# Minibinder mutations against an alphaproteobacterial acyl-CoA thioesterase

A surface that mixes greasy and charged side chains poses two problems at once: a binder has to cover the nonpolar parts without stranding polar groups away from water. The site on this acyl-CoA thioesterase from Alphaproteobacteria was such a surface, made up of helices, strands and loops. All structures and binding effects described here were computed, and none was measured.

Target sequence (possibly one domain of the protein): MWKPTDAPVNSPVFSHEIRVTWGDCDPAQIAYTGRIPYWALESIDAWWEHSAGLDWYALNVDRAIGTPFVHMTLDFSAPITPRHTLRCQVALLKLGVRSIRHSVTGFQDATQCFKGEFVSVFVDTKTFTSRRPPDDLVKIFRALQSAPIAEGKA

Starting minibinder, 68 residues: EEQRFALDRPGARVEVSFRYDFARERALYDVIIEVDGRRTRVNFDKAEWDASTVREDGRTYLRLRRKQ

Computed backbone of the complex, before any changes:
């Protein structure tokens, strides 16, 4: 199914594409609900790599910083089916003192299938205590924050 | 210098995200254009380029313009 271009530029957002396979689905060809949290977290990992330049492996192994999730919500609004790409749009909602909040919204074509919010906290992986993000990560997140793309006049 | 990407084109999708470039220590606009299933990626240094939307002759464009 072909769709016209949405006007997506009011707020920049990262998209991660997921191939939905037969094995992800029940006999009615609808993806098992339990796949959705997995796909959302995969999309957040991809956001870290794409936008912040550090995936979860690099963060944990090279920097000794973990980001365990402490809260997630998911709202489901349409079934996810095979033969259509699941596009998971990830946005950075908030950088807290010791935490980070993302949203993930999943689409197949123009249909929104789910929306969720995910909070993780920064921890020192050697001590398992919470910590502030290091200054270089704060710099990265601030550089990634911006106002919506404004309407320009010719 | 300026580049424009049509947003109203049937069969096309334009997505913009931010991407941090460690080598330059700067954020980039990462523009993905998908036309009839083919994807093209173009990056614009956020420090050197401004992104805006522009309406002209009833059409809407994403405009990347180099800062003065």
């Amino acid at each position: 199914m072909w769709k016209p271009t949405d006007a997506p530029v009011n707020s920049p957002v990262f998209s991660h594409e997921i191939r939905v396979t037969w094995g992800d689905c029940d006999p009615a060809q609808i993806a098992y609900t339990g796949r959705i949290p997995y796909w959302a977290l995969e999309s957040i990992d991809a956001w870290w790599e794409h936008s912040a330049g550090l995936d979860w492996y690099a963060l944990n192994v090279d920097r000794a910083i973990g980001t365990p999730f402490v809260h997630m919500t998911l709202d489901f609004s349409a079934p996810i089916t095979p033969r259509h790409t699941l596009r998971c749009q990830v946005a950075l909602l908030k950088l807290g003192v010791r935490s980070i909040r993302h949203s993930v919204t999943g689409f197949q074509d123009a249909t929104q299938c789910f929306k969720g919010e995910f909070v993780s906290v920064f921890v020192d992986t050697k001590t398992f205590t919470s910590r502030r993000p290091p200054d270089d990560l704060v710099k990265i997140f601030r550089a990634l924050q911006s106002a919506p793309i404004a309407e320009g006049k010719a | 210098e300026e580049q424009r990407f049509a947003l109203d084109r049937p069969g096309a999708r334009v997505e913009v995200s931010f991407r941090y470039d460690f080598a330059r220590e700067r954020a980039l606009y990462d523009v993905i254009i998908e036309v009839d299933g083919r994807r093209t990626r173009v990056n614009f240094d956020k420090a050197e380029w401004d992104a805006s939307t522009v309406r002209e002759d009833g059409r809407t464009y994403l405009r990347l313009r180099r800062k003065q």

The starting design could not be placed on the target with confidence. Each mutant was made from the best design so far and compared with it, and all mutations were in the binder.

Mutant 1. L7M and K46R changed two loop residues, neither of which had reliable contacts in the starting model. The mutant scored below the starting design and was dropped. Its placement was also uncertain, so no contact explained the decline, and the two mutations could not be judged separately.

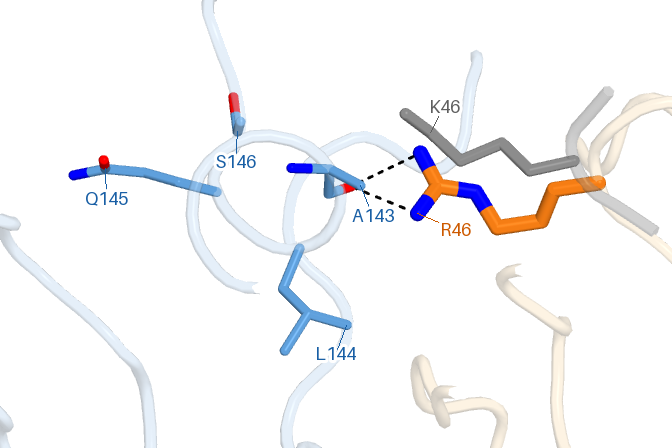
K46R is shown near target residues Ala143, Leu144, Gln145 and Ser146, with the old side chain in gray, the new one in orange and the target's residues in blue. The close-ups each come from a single predicted structure, whose polar contacts are dashed; the text goes by what most predictions agree on, which may be fewer bonds.

Mutant 2. A12H put an imidazole ring on the binder's second strand, in place of an alanine with no established partner. The mutation was predicted to be harmless, but brought no gain and was not kept. His12 only grazed the target's Thr5, probably too little contact to matter.

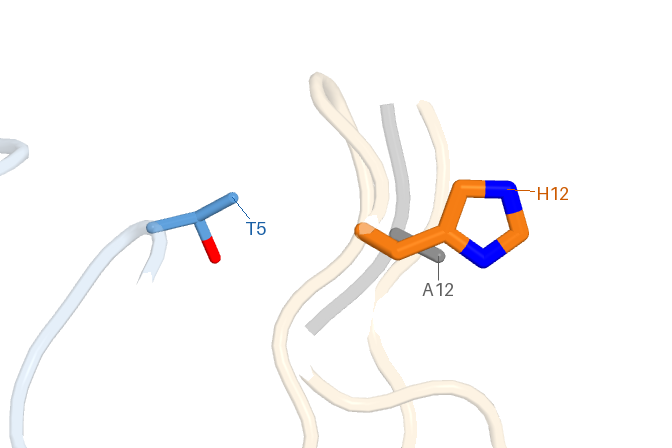
A12H is shown with target residue Thr5.

Mutant 3. F22L exchanged an aromatic loop residue, whose contacts were still undefined, for a branched aliphatic one. It scored about level with the starting design, which remained the best design so far. Leu22 rested against the target's Leu54, a chemically reasonable pairing that apparently was not enough to improve the interface.

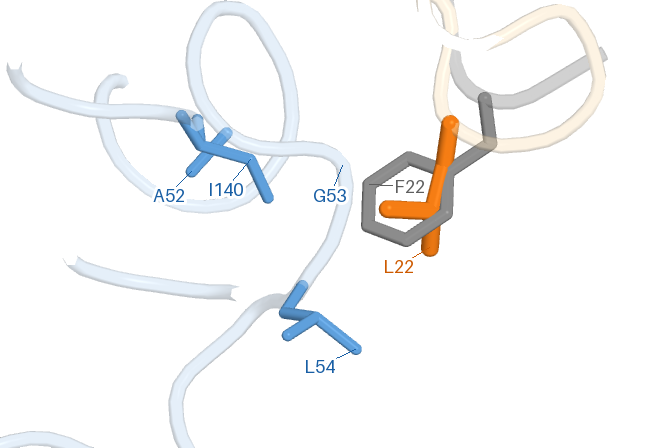
F22L is shown with target residues Ala52, Gly53, Leu54 and Ile140.

Mutant 4. Y20W enlarged an aromatic residue on the second strand, and D30E lengthened an acidic one on the third. Neither original residue had dependable contacts. Together the mutations were predicted to strengthen binding greatly, and both were carried forward. Trp20 lay against the target's Ala52, Lys139, Ile140 and Ala143 and made a backbone-to-backbone hydrogen bond with Ser51, while Glu30 hydrogen-bonded to the target's His50. The broad indole ring plausibly suited this mostly nonpolar helical surface, and the extra methylene of glutamate may have brought the histidine within reach. This mutant alone could not apportion the gain.

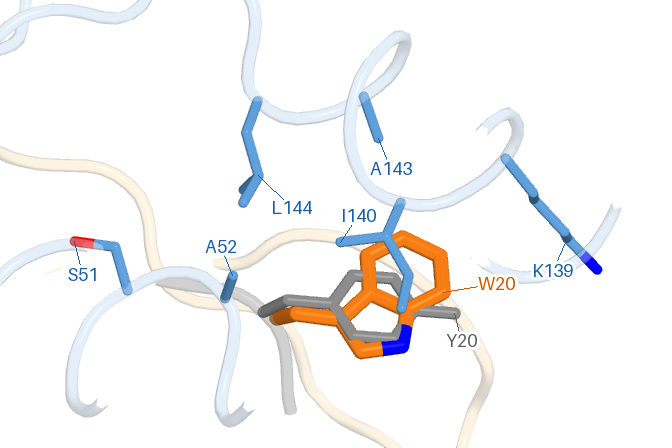
Y20W is shown with target residues Ser51, Ala52, Lys139, Ile140, Ala143 and Leu144.

Mutant 5. A51I altered the fifth strand, where the binder's Ala51 had only brushed Ile149 and Ala150 in the target's C-terminal tail. The mutant scored above the best design so far and replaced it. Ile51 made fuller contact with the target's Ile149. The larger side chain probably buried nonpolar surface that a methyl group could hardly reach, and its beta branching is also well suited to a strand.

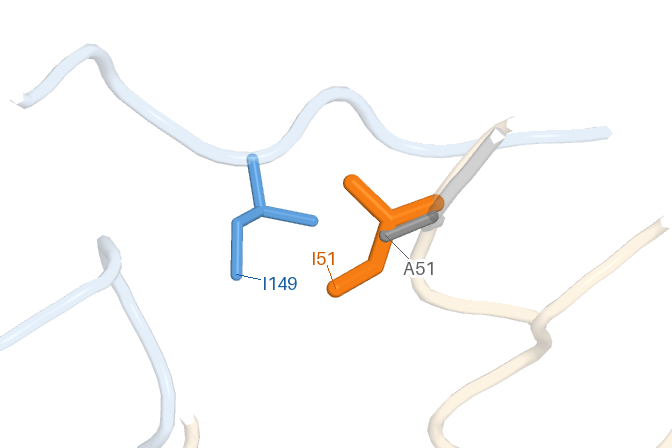
A51I is shown with target residue Ile149.

Mutant 6. E15N and F18Y both fell on the second strand. The binder's Glu15 had formed a hydrogen bond with the target's Ser15 and a salt bridge with Arg87. Phe18 had sat against the target's Pro12 and Leu144, with a backbone hydrogen bond to Ser51. The pair was predicted to be very harmful and was discarded. No trustworthy pose remained. Asparagine lacks the charge for a salt bridge, and tyrosine may have pushed a hydroxyl into nonpolar surroundings, so either mutation could have been responsible.

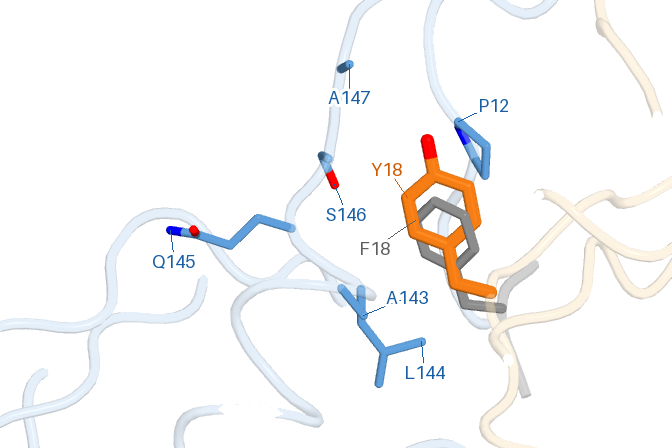
F18Y is shown with target residues Pro12, Ala143, Leu144 and Gln145.

Mutant 7. V14Q replaced a second-strand valine that had lightly touched the target's Val9, and E25S replaced a third-strand glutamate that had formed a salt bridge with the target's Lys139. This mutant scored far below the best design so far and was set aside. Its position on the target became uncertain. Loss of the charge pair was one plausible cause, although trading a strand-favoring valine for glutamine could also have unsettled the binder's sheet.

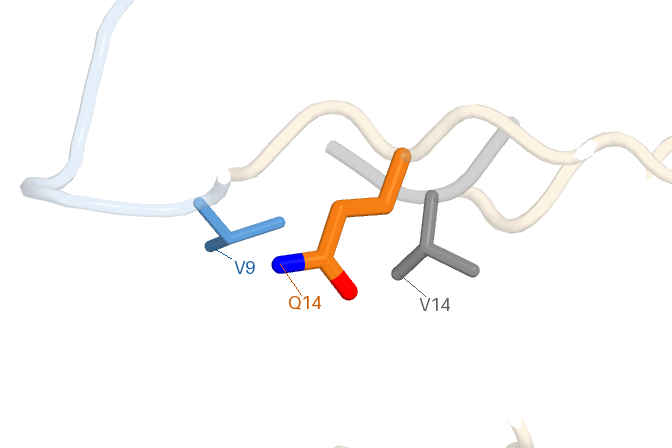
V14Q is shown near target residue Val9, with the mutant laid onto the earlier design's pose.

Mutant 8. F22Q and R63Q introduced two glutamines. In the best design so far, the loop residue Phe22 had leaned on the target's Gly53 and Ile140, and Arg63 on the sixth strand had hydrogen-bonded to the backbone of the target's Lys153. The combination was predicted to weaken binding severely and was not retained. The model no longer settled on a reliable arrangement. A polar amide would be a poor cover for isoleucine, and glutamine might not reach the tail as arginine had, but the two effects were not separated.

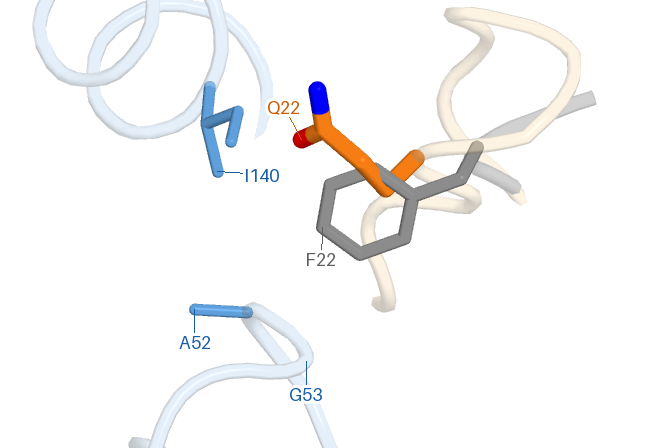
F22Q is shown with target residues Ala52, Gly53 and Ile140, with the mutant laid onto the earlier design's pose.

Mutant 9. F18L removed the second-strand ring that had contacted the target's Pro12 and Leu144, at a residue whose backbone had hydrogen-bonded to the target's Ser51. The mutation was predicted to be helpful, and the mutant became the best design so far. Leu18 kept both nonpolar contacts, although the hydrogen bond was no longer present. The contacts alone did not explain the gain. One possibility was that a smaller, still nonpolar side chain fitted more comfortably between the proline and the leucine.

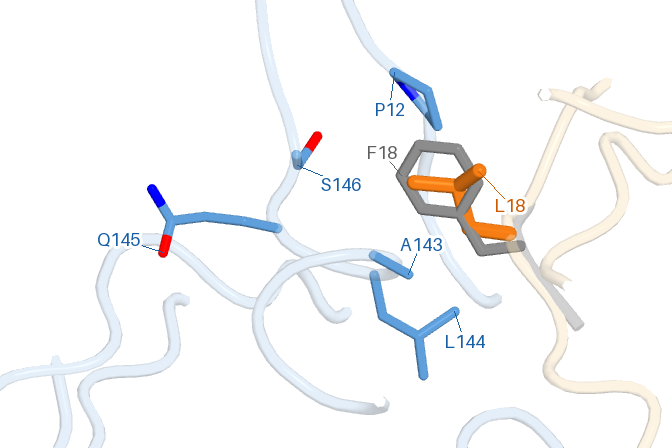
F18L is shown with target residues Pro12, Ala143, Leu144 and Gln145.

Mutant 10. S52E added a negative charge to the fifth strand, where the binder's Ser52 had made only glancing contact with the target's Ile149, Ala150 and Gly152. Predicted binding was essentially unchanged, and serine stayed. Glu52 lay against the target's Gly152 but formed no salt bridge, so its charge seemed to contribute little.

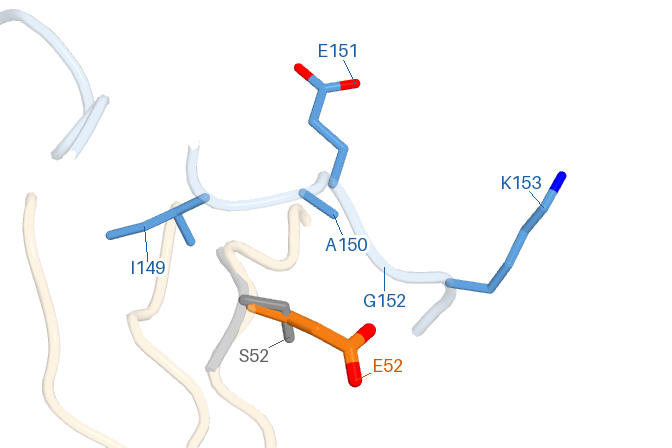
S52E is shown with target residues Ile149, Ala150, Glu151, Gly152 and Lys153.

Mutant 11. S52T added a methyl group to the same serine, which had skimmed the target's Ile149, Ala150 and Gly152. The mutant scored about even with the best design so far and was not adopted. Thr52 made closer contact with the target's Ala150 and Gly152. Since serine, glutamate and threonine all fared alike, this position appeared tolerant, perhaps because those small target residues offered little surface to bury.

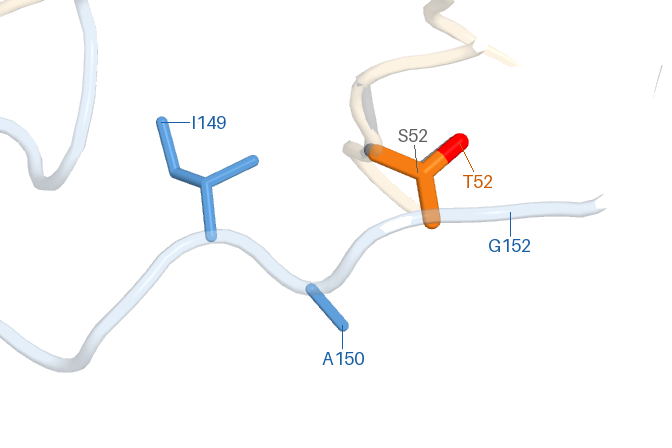
S52T is shown with target residues Ile149, Ala150 and Gly152.

Mutant 12. K46L replaced a loop lysine that had donated a hydrogen bond to the backbone of the target's Ala143. This single mutation was predicted to weaken binding sharply and was rejected. The binder could no longer be placed reliably. The target's Ala143 lies near the C-terminal end of a helix, where exposed carbonyl oxygens often welcome a positively charged donor. Leucine has no such group, which probably accounted for the loss.

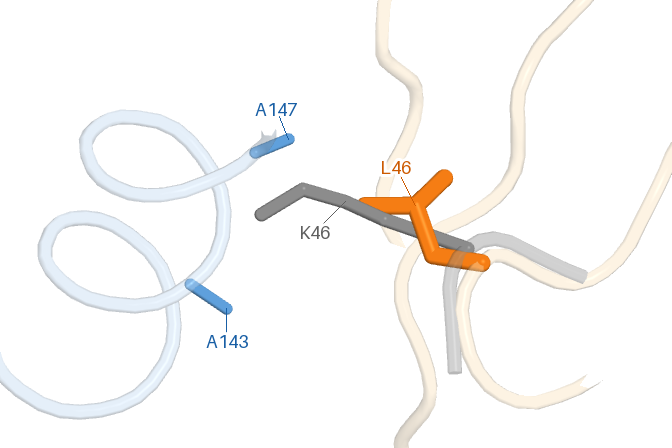
K46L is shown with target residues Ala143 and Ala147.

Mutant 13. R39H and K46Y replaced two basic residues. Arg39, on the fourth strand, had formed a salt bridge with the target's Glu17, and Lys46 had bonded to the backbone of the target's Ala143. The mutant scored far below the best design so far, and neither mutation was kept. Its pose was unreliable. Histidine is shorter than arginine and mostly uncharged, while tyrosine can donate a hydrogen bond but lacks lysine's charge and flexibility. Given the K46L result, losing the lysine might have been sufficient, leaving the importance of Arg39 open.

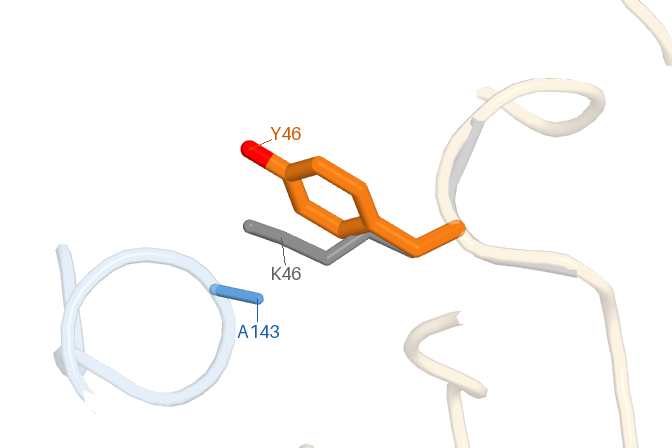
K46Y is shown near target residue Ala143, with the mutant laid onto the earlier design's pose.

Mutant 14. R13K swapped one basic residue for another on the second strand, where the binder's Arg13 had sat close to the like charge of the target's Arg87. The swap was predicted to be harmless, with no benefit, and was not carried forward. Lys13 remained near the same target arginine, so any repulsion presumably persisted.

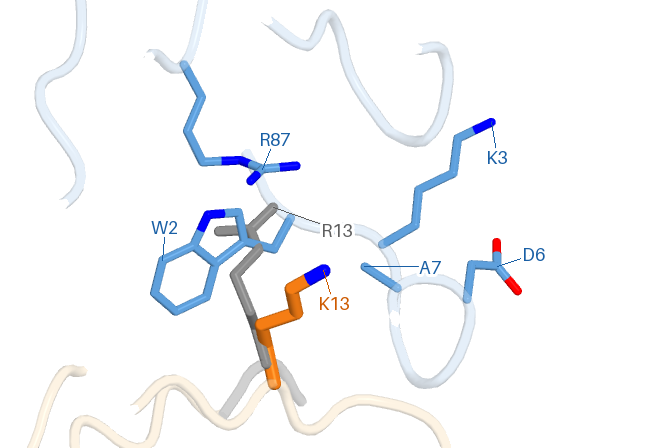
R13K is shown with target residues Trp2, Lys3, Asp6, Ala7 and Arg87.

Mutant 15. W20G and F22M removed two neighboring aromatic rings. Trp20 had covered the target's Ala52, Lys139, Ile140 and Ala143 and shared a backbone hydrogen bond with Ser51. Phe22 had by this point been touching the target's Gly53, Leu54 and Ile140. The double mutation was predicted to be severely harmful and was abandoned. No dependable pose was found. Glycine would leave the helical surface uncovered and could loosen the strand, whereas methionine at least remained nonpolar. The loss of tryptophan was therefore the likelier cause, though it was not isolated here.

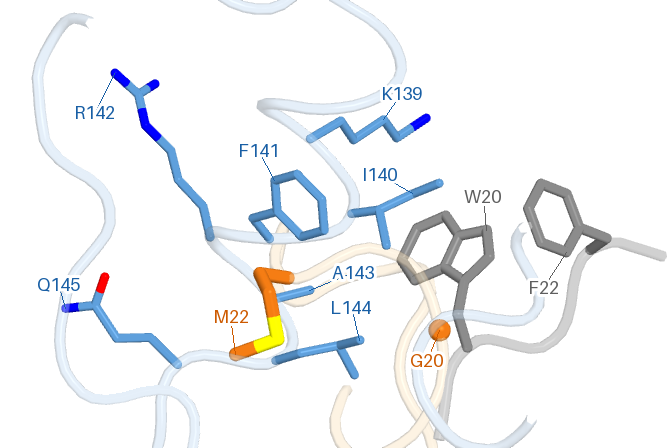
W20G and F22M are shown near target residues Lys139, Ile140, Ala143 and Leu144, with the mutant laid onto the earlier design's pose.

Mutant 16. W20S changed only the tryptophan, which had spanned the target's Ala52, Lys139, Ile140 and Ala143 while its backbone paired with Ser51. The mutant scored far below the best design so far, so Trp20 stayed. Again the binder had no well-defined placement. Serine has the same backbone groups available for hydrogen bonding, which suggested that the large ring was what held this region in place. This showed that the design depended on Trp20, without establishing what D30E had contributed earlier.

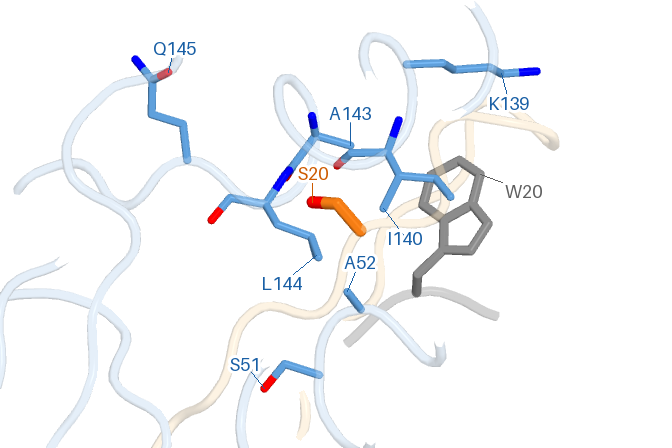
W20S is shown with target residues Ser51, Ala52, Lys139, Ile140 and Ala143, with the mutant laid onto the earlier design's pose.

Mutant 17. L62F enlarged a sixth-strand leucine that had made marginal contact with the target's Val9 and Ile149. It was predicted to weaken binding greatly and was not kept. Phe62 reached the target's Pro8 and Ile149 just as lightly. Elsewhere, the binder's Ser17 came to rest on the target's Phe14, and the salt bridge from the binder's Glu15 to the target's Arg87 disappeared. The ring's own contacts did not explain so large a drop, but its bulk may have shifted the binder's sheet at the expense of that charge pair.

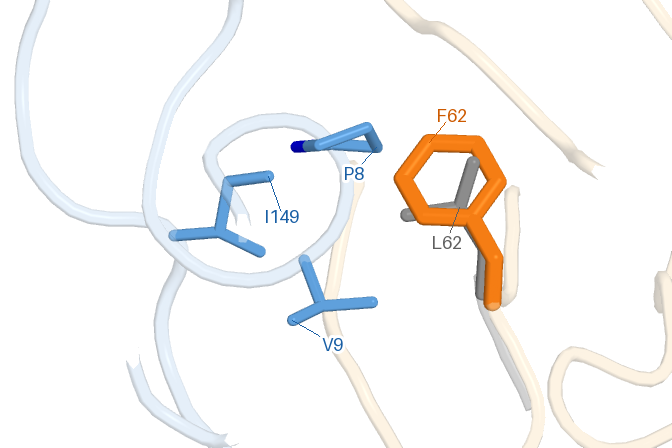
L62F is shown with target residues Pro8, Val9 and Ile149.

The best design overall was mutant 9, carrying F18L, Y20W, D30E and A51I. It scored far above the starting design, and its interface was predicted with confidence.

Final sequence: EEQRFALDRPGARVEVSLRWDFARERALYEVIIEVDGRRTRVNFDKAEWDISTVREDGRTYLRLRRKQ

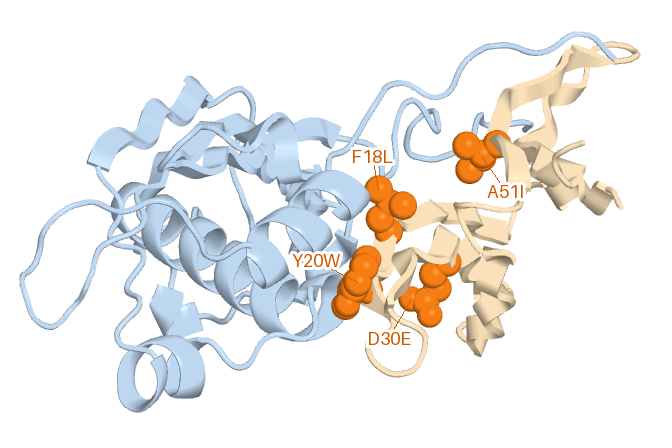
The whole final complex is shown with the target in pale blue, the binder in pale orange and the side chains that differ from the start as orange spheres.

The predictions for this target favored a nonpolar center built around a large aromatic residue at binder position 20, with tryptophan covering the target's Ala52, Lys139, Ile140 and Ala143. Leucine was preferred to phenylalanine at position 18, against the target's Pro12 and Leu144, and isoleucine to alanine at position 51, against Ile149. The binder's Phe22 extended the nonpolar contact to the target's Gly53, Leu54 and Ile140. Backbone hydrogen bonds tied the binder's Val16 and Trp20 to the target's Val13 and Ser51, and the binder's Thr53 to Ala150 and Gly152 in the tail.

Around that center, the predictions favored keeping lysine at position 46 as a donor to the target's Ala143 backbone. The binder's Glu15, Glu25 and Arg39 complemented the target's Arg87, Lys139 and Glu17, respectively, and its Arg63 bonded to the backbone of Lys153, although these four were mutated only alongside other residues. The bond from the binder's Glu30 to the target's His50 was absent from the final model, so its value remained uncertain. Position 52 tolerated other polar residues, and position 13 accepted either arginine or lysine. The changes most clearly disfavored by the predictions were a small residue at position 20, a nonpolar replacement for the lysine at 46 and an aromatic ring in place of the leucine at 62.